Designing a minibinder against a DUF86 domain-containing protein

The target is a DUF86 domain-containing protein from Bacteroidota, and the sequence used may be just one of its domains. Its binding site is a mostly helical surface where hydrophobic side chains lie among lysines and acidic residues.

Target sequence: MFKQDDIANLENIIWAIEKIENSLSSVSNIDELEENEEKYDSVIVKLMNIGESASNISDELKRKKSNVDWKGMYKMRNIIAHSYHKVDVNIIWDIAKNELPIDKKHVSDILKEIDSNG

Starting binder, 90 residues: MSTPEELLEQMLRKAAEKGVTLDDKSREVLQILAELASVFFSPRALRRVFEAIRKAGALSPYSLLAAHHMLNIAIDALKEMYGEDYDDDQ

The site's hydrophobic residues include Met73, Met76, Ile79, Ile91 and Ile95. Lys71, Lys75 and Lys86 supply positive charge, and Asp69, Asp88, Asp94, Glu99 and Asp103 negative charge. The starting binder meets this surface mainly through its fourth helix.

Every structure and outcome here is a prediction, with no measured affinity behind it. Each step makes one mutation in the incumbent, the best design so far, and only a superior variant is carried forward.

1. Mutating aspartate 76 to glutamate, in binder helix 4, leaves the design level with the incumbent by the score. Both side chains form a salt bridge with target Lys86. The flexible lysine probably accommodates either length of acid, so the extra methylene adds little. Asp76 stays.

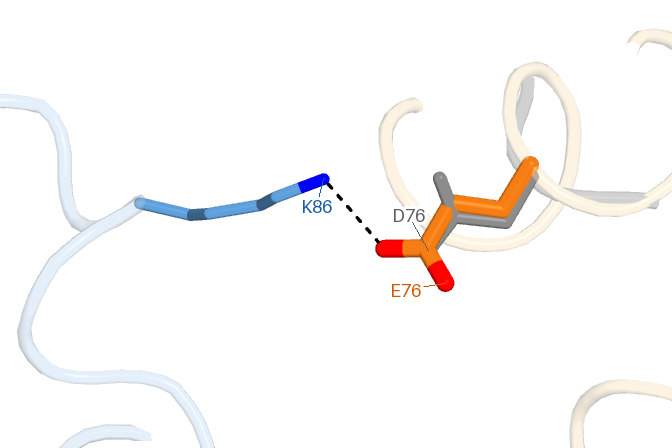
Aspartate 76 to glutamate, with the old side chain in gray, the new one in orange and target Lys86 in blue. Each close-up shows one of several predicted models, with close polar atoms joined by dashes; only those that persist from model to model count as bonds in the text.

2. Arginine 27 to proline, in helix 2, is inferior by the score. Neither residue has a persistent contact with the target, but binder Asp23 loses its salt bridges to target Lys71 and Lys75, while binder Arg54 gains one to target Asp88. Proline lacks a backbone amide hydrogen and may distort this helix and the loop before it.

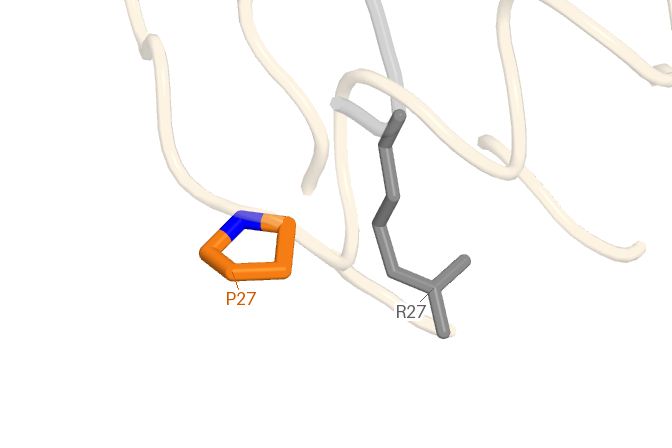
Arginine 27 to proline, with the old binder overlaid on the new pose and no target residue near enough to draw.

3. With phenylalanine 50 mutated to glutamine, in helix 3, the design is far inferior by the score. The phenyl ring rests against target Ile91, whereas the variant cannot be placed reliably on the target. A polar amide is presumably a poor substitute in hydrophobic packing, whether at the interface or within the binder.

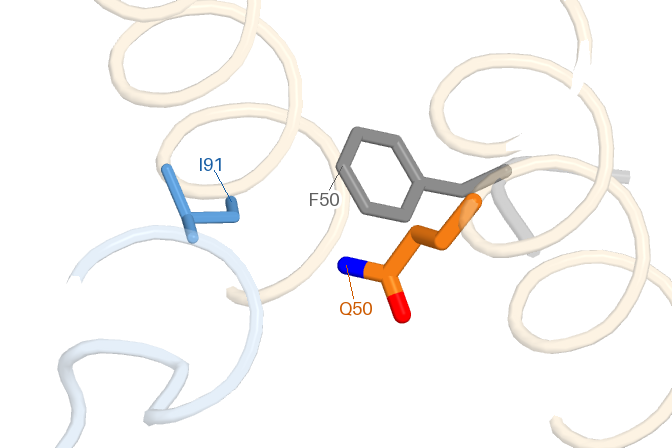
Phenylalanine 50 to glutamine, beside target Ile91.

4. Histidine 68 to leucine, in helix 4, proves inferior by the score. The histidine lies against target Asp88 and Ile91, one charged and one hydrophobic. Leucine may suit only the second, although the modelled complex is too uncertain to show its contacts.

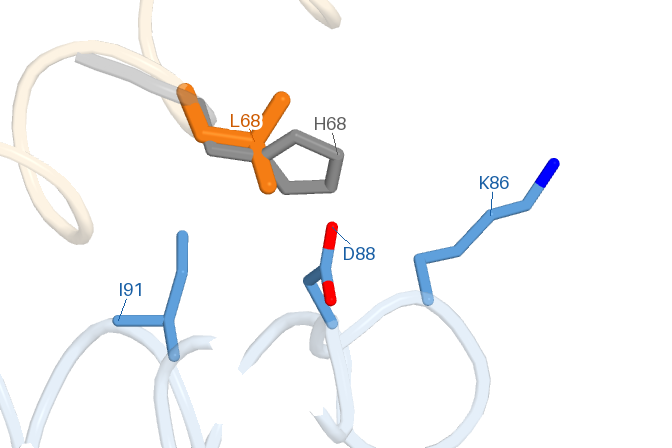
Histidine 68 to leucine, with target Lys86, Asp88 and Ile91.

5. At the same position, histidine 68 to arginine is also inferior by the score. Arginine keeps the contact with target Ile91 and makes a salt bridge to Asp88, but binder Phe50 and Asn72 lose their packing on target Ile91 and Lys86, respectively. Together, the two substitutions suggest that a compact, polar ring fits this boundary better than a hydrophobic or long charged chain.

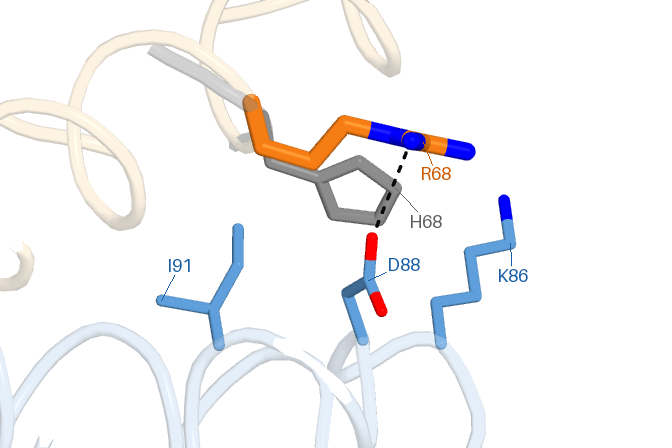
Histidine 68 to arginine, with target Lys86, Asp88 and Ile91.

6. Arginine 54 to glutamine, in helix 3, scores about the same as the incumbent. Arginine packs against target Asn90, while glutamine only grazes Asp88, Asn90 and Ile91. Binder Phe50 also slips off target Ile91, and binder His68 off target Asp88, so these contacts appear dispensable here. The mutation is not kept.

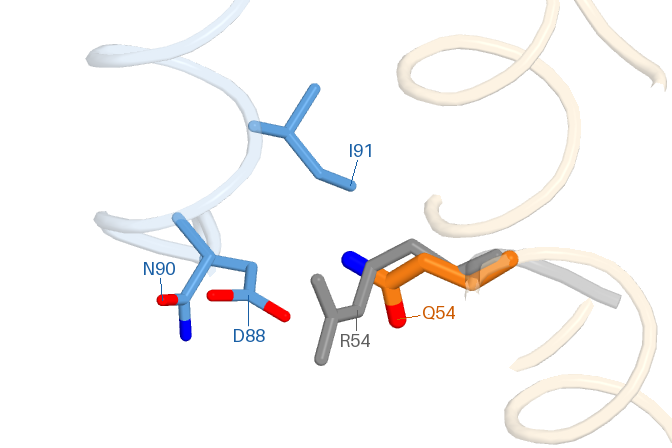
Arginine 54 to glutamine, near target Asp88, Asn90 and Ile91.

7. Mutating leucine 65 to tryptophan, in helix 4, gives a design far inferior by the score. Leucine nestles among target Met76, Ile79 and Ile91, and no dependable arrangement emerges with tryptophan. Both residues are hydrophobic, so the likely problem is an indole ring too bulky for the space.

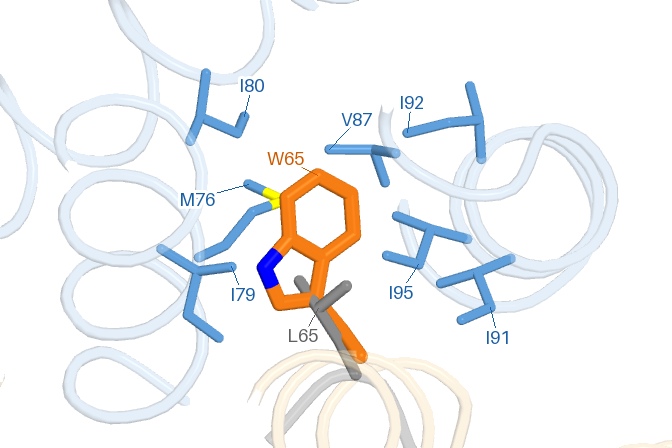
Leucine 65 to tryptophan, among target residues including Met76, Ile79, Ile91 and Ile95.

8. By the score, proline 61 to arginine, early in helix 4, is inferior. Proline sits against target Asp94, Ile95 and Glu99. Those acids might seem to invite arginine, but the variant's placement is uncertain. Proline's small, rigid ring may matter more than complementary charge.

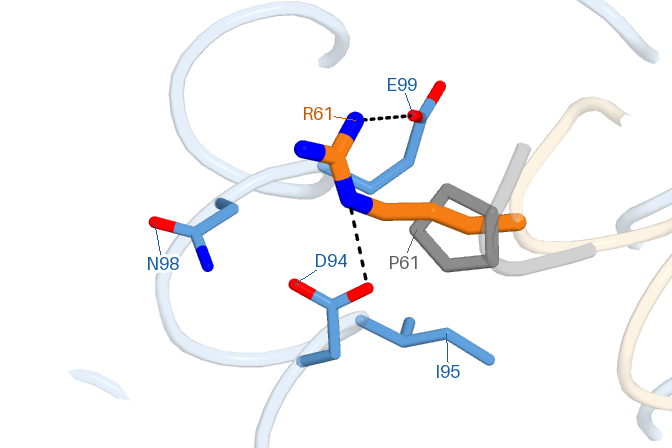
Proline 61 to arginine, with target Asp94, Ile95, Asn98 and Glu99.

9. Alanine 66 to leucine, in helix 4, leaves the score essentially unchanged. Alanine only brushes target Lys75 and Ile79, and leucine reaches far enough to pack against Ile79. There seems to be room for a larger group, but the added contact brings no clear benefit, and Ala66 stays.

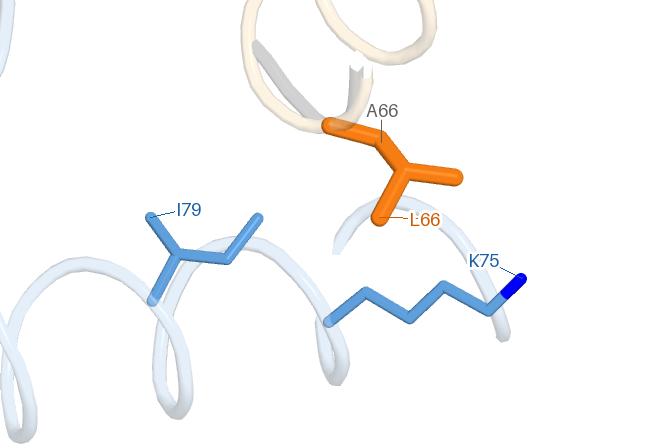
Alanine 66 to leucine, beside target Lys75 and Ile79.

10. Leucine 64 to arginine, in helix 4, is inferior by the score. Packing against target Ile91 gives way to a salt bridge with target Asp94, and binder Phe50 also loses touch with Ile91. An exposed ion pair, which competes with water, probably cannot repay the lost hydrophobic cover.

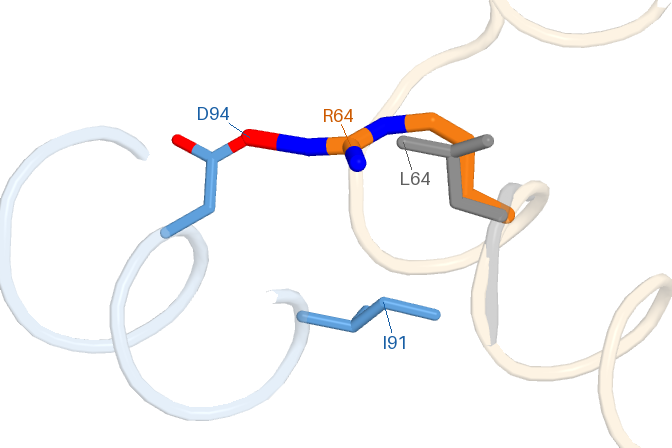
Leucine 64 to arginine, with target Ile91 and Asp94.

11. Mutating lysine 25 to glutamate, in helix 2, makes the design superior by the score. The lysine has no lasting target contact, whereas glutamate forms a salt bridge with target Lys75. Reversing the charge plausibly suits this basic edge of the site. The Glu25 variant becomes the incumbent.

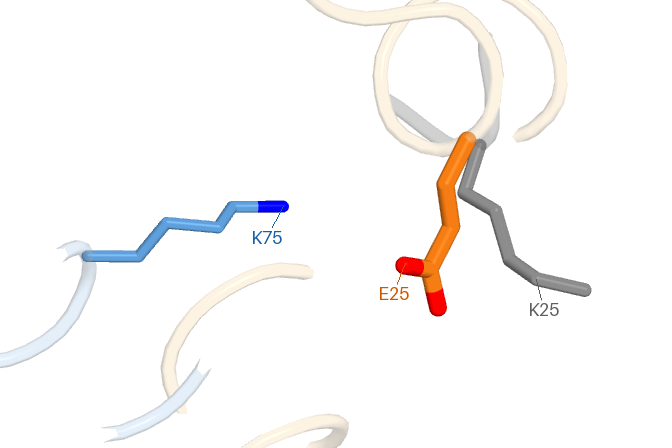
Lysine 25 to glutamate, with target Lys75.

12. Serine 26 to aspartate, also in helix 2, is superior to the new incumbent by the score. Serine scarcely reaches target Lys75, but aspartate forms a salt bridge with it, while binder Glu25 loses its own. Position 26 may offer better geometry, or the additional negative charge may help. Both Glu25 and Asp26 are carried forward.

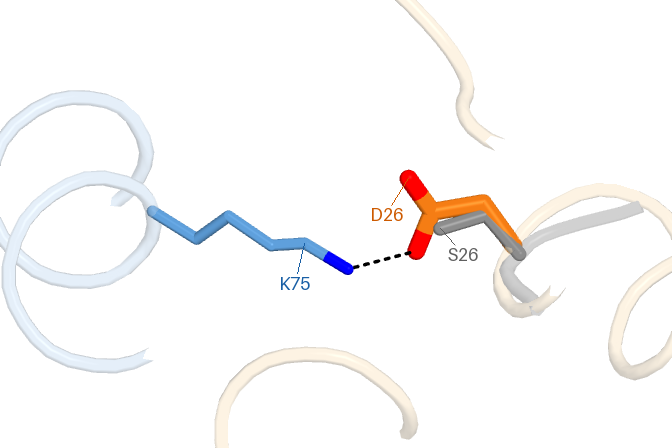
Serine 26 to aspartate, with target Lys75.

13. With tyrosine 62 mutated to aspartate, in helix 4, the design is far inferior by the score. Tyrosine packs against target Asp69, Gly72, Met73, Met76, Ile95 and Glu99, and hydrogen-bonds to Asp103. Aspartate retains packing only with Glu99, adding a backbone hydrogen bond there, and brings its negative charge close to both Asp69 and Glu99. Lost packing and repulsion probably both contribute.

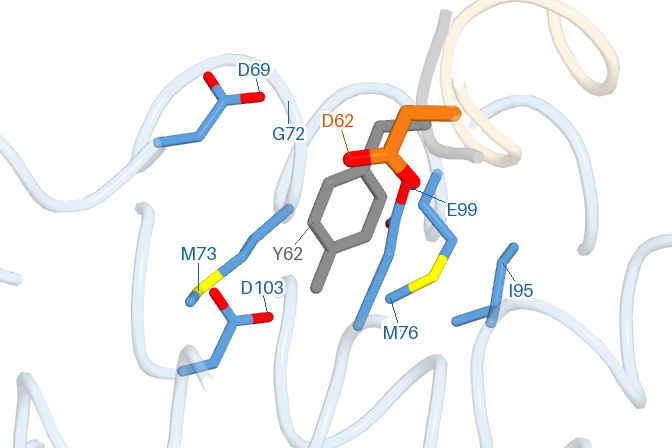
Tyrosine 62 to aspartate, among target Asp69, Gly72, Met73, Met76, Ile95, Glu99 and Asp103.

14. Aspartate 26 to glutamine, in helix 2, is far inferior by the score. The salt bridge to target Lys75 dwindles to a glancing contact, and binder Asp23 stops packing against target Lys71. Binder Glu25 regains its bridge to Lys75 without rescuing the design, which suggests that a short acid at position 26 has particular value.

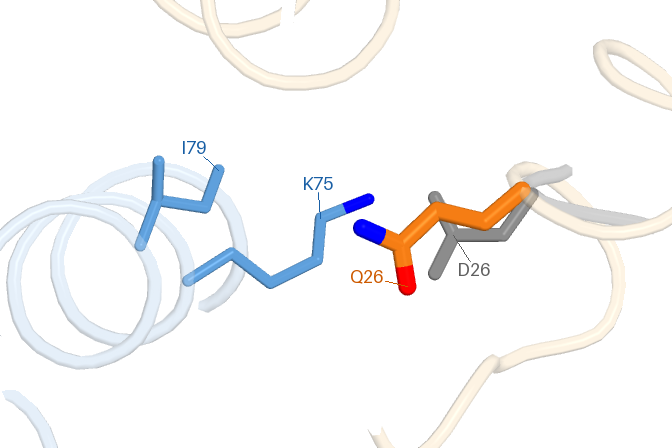
Aspartate 26 to glutamine, with target Lys75 and Ile79.

15. Alanine 66 to proline, in helix 4, proves superior by the score. Proline packs against target Lys75 and Ile79, which alanine only skims. Binder Phe50, Arg54 and Pro61 also gain packing on target Ile91, Asn90 and Glu99, respectively. Meanwhile binder Gly19 loses a backbone hydrogen bond to target His82, and binder Asp23 its packing on target Lys71. Proline often disrupts helices, but here it may adjust how the helix sits in a way that leucine, tried in an earlier incumbent, does not. Pro66 is kept.

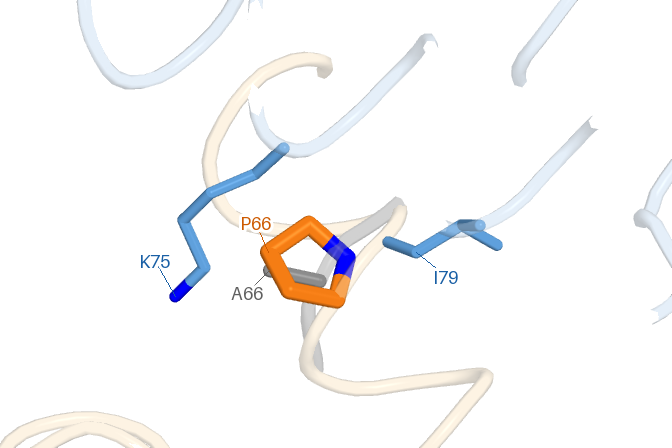
Alanine 66 to proline, beside target Lys75 and Ile79.

16. By the score, leucine 64 to alanine, in helix 4, is far inferior. Alanine still touches target Ile91, and binder Arg54 trades its packing on target Asn90 for a salt bridge with Asp94. These contacts do not explain so large a drop. Taken with step 10, the result suggests that the position needs hydrophobic bulk, perhaps partly to support the binder's own fold.

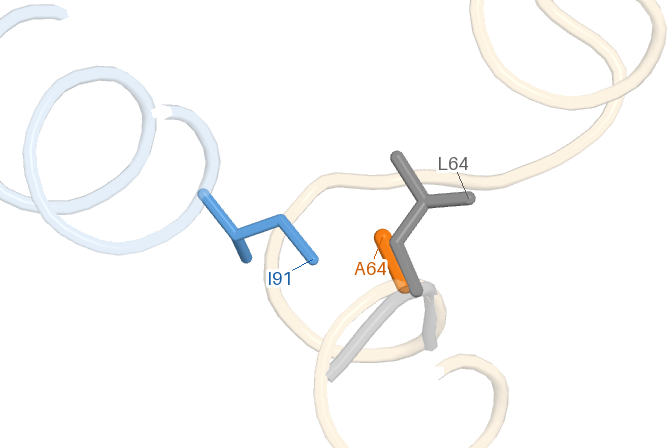
Leucine 64 to alanine, beside target Ile91.

17. Mutating phenylalanine 40 to tyrosine, in helix 2, yields a design comparable to the incumbent by the score. Neither ring makes sustained contact with the target, so the added hydroxyl appears tolerated but of no use to the interface. Phe40 stays.

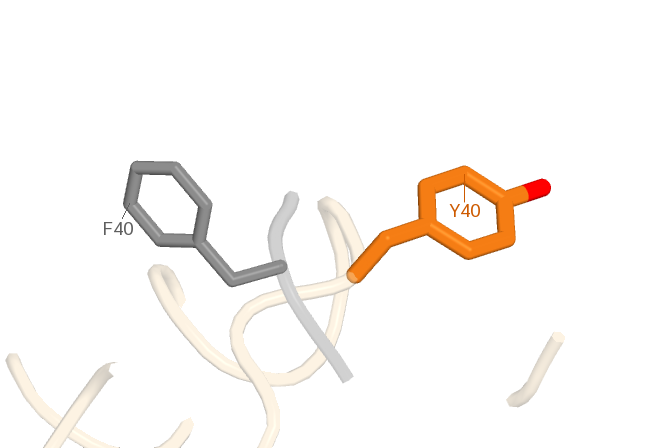
Phenylalanine 40 to tyrosine, with no target residue near enough to draw.

The best design overall comes from step 15 and combines lysine 25 to glutamate, serine 26 to aspartate and alanine 66 to proline. It is far superior to the start by the score, and its interface is predicted with confidence. In this model, binder Asp23, Glu25 and Asp26 all form salt bridges with target Lys75.

Final binder: MSTPEELLEQMLRKAAEKGVTLDDEDREVLQILAELASVFFSPRALRRVFEAIRKAGALSPYSLLPAHHMLNIAIDALKEMYGEDYDDDQ

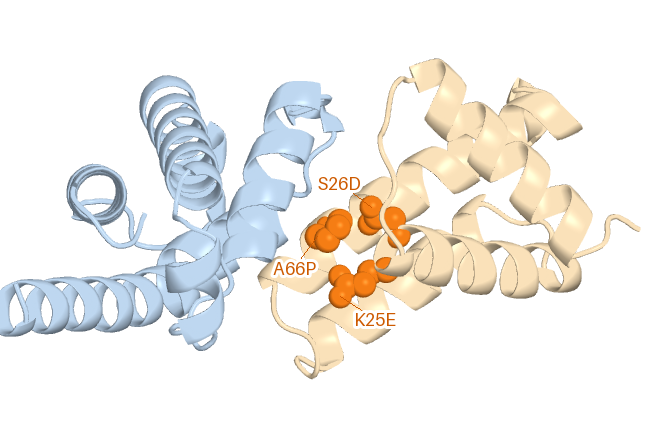
The final complex, with the target in pale blue, the binder in pale orange and side chains that differ from the start as orange spheres.

The predictions favor a binder whose fourth helix fits closely over the target's hydrophobic patch. Binder Tyr62 supplies an aromatic ring for target Met73, Met76 and Ile95, along with a hydrogen bond to Asp103. Binder positions 64 and 65 favor leucine-sized hydrophobic side chains near target Ile91, with phenylalanine alongside at 50. Compact prolines suit positions 61 and 66, and histidine suits the partly polar surroundings of 68. Beside this patch, the predictions favor acids at binder positions 25 and 26, facing target Lys75, especially aspartate at 26.

On the binder, they disfavor an acid at 62, a much larger residue at 65, a small or positively charged one at 64, a polar amide at 50 and proline at 27. They also warn against trading a close fit for an arginine at 61, 64 or 68: even where a new salt bridge forms, it does not appear to make up for the packing it displaces.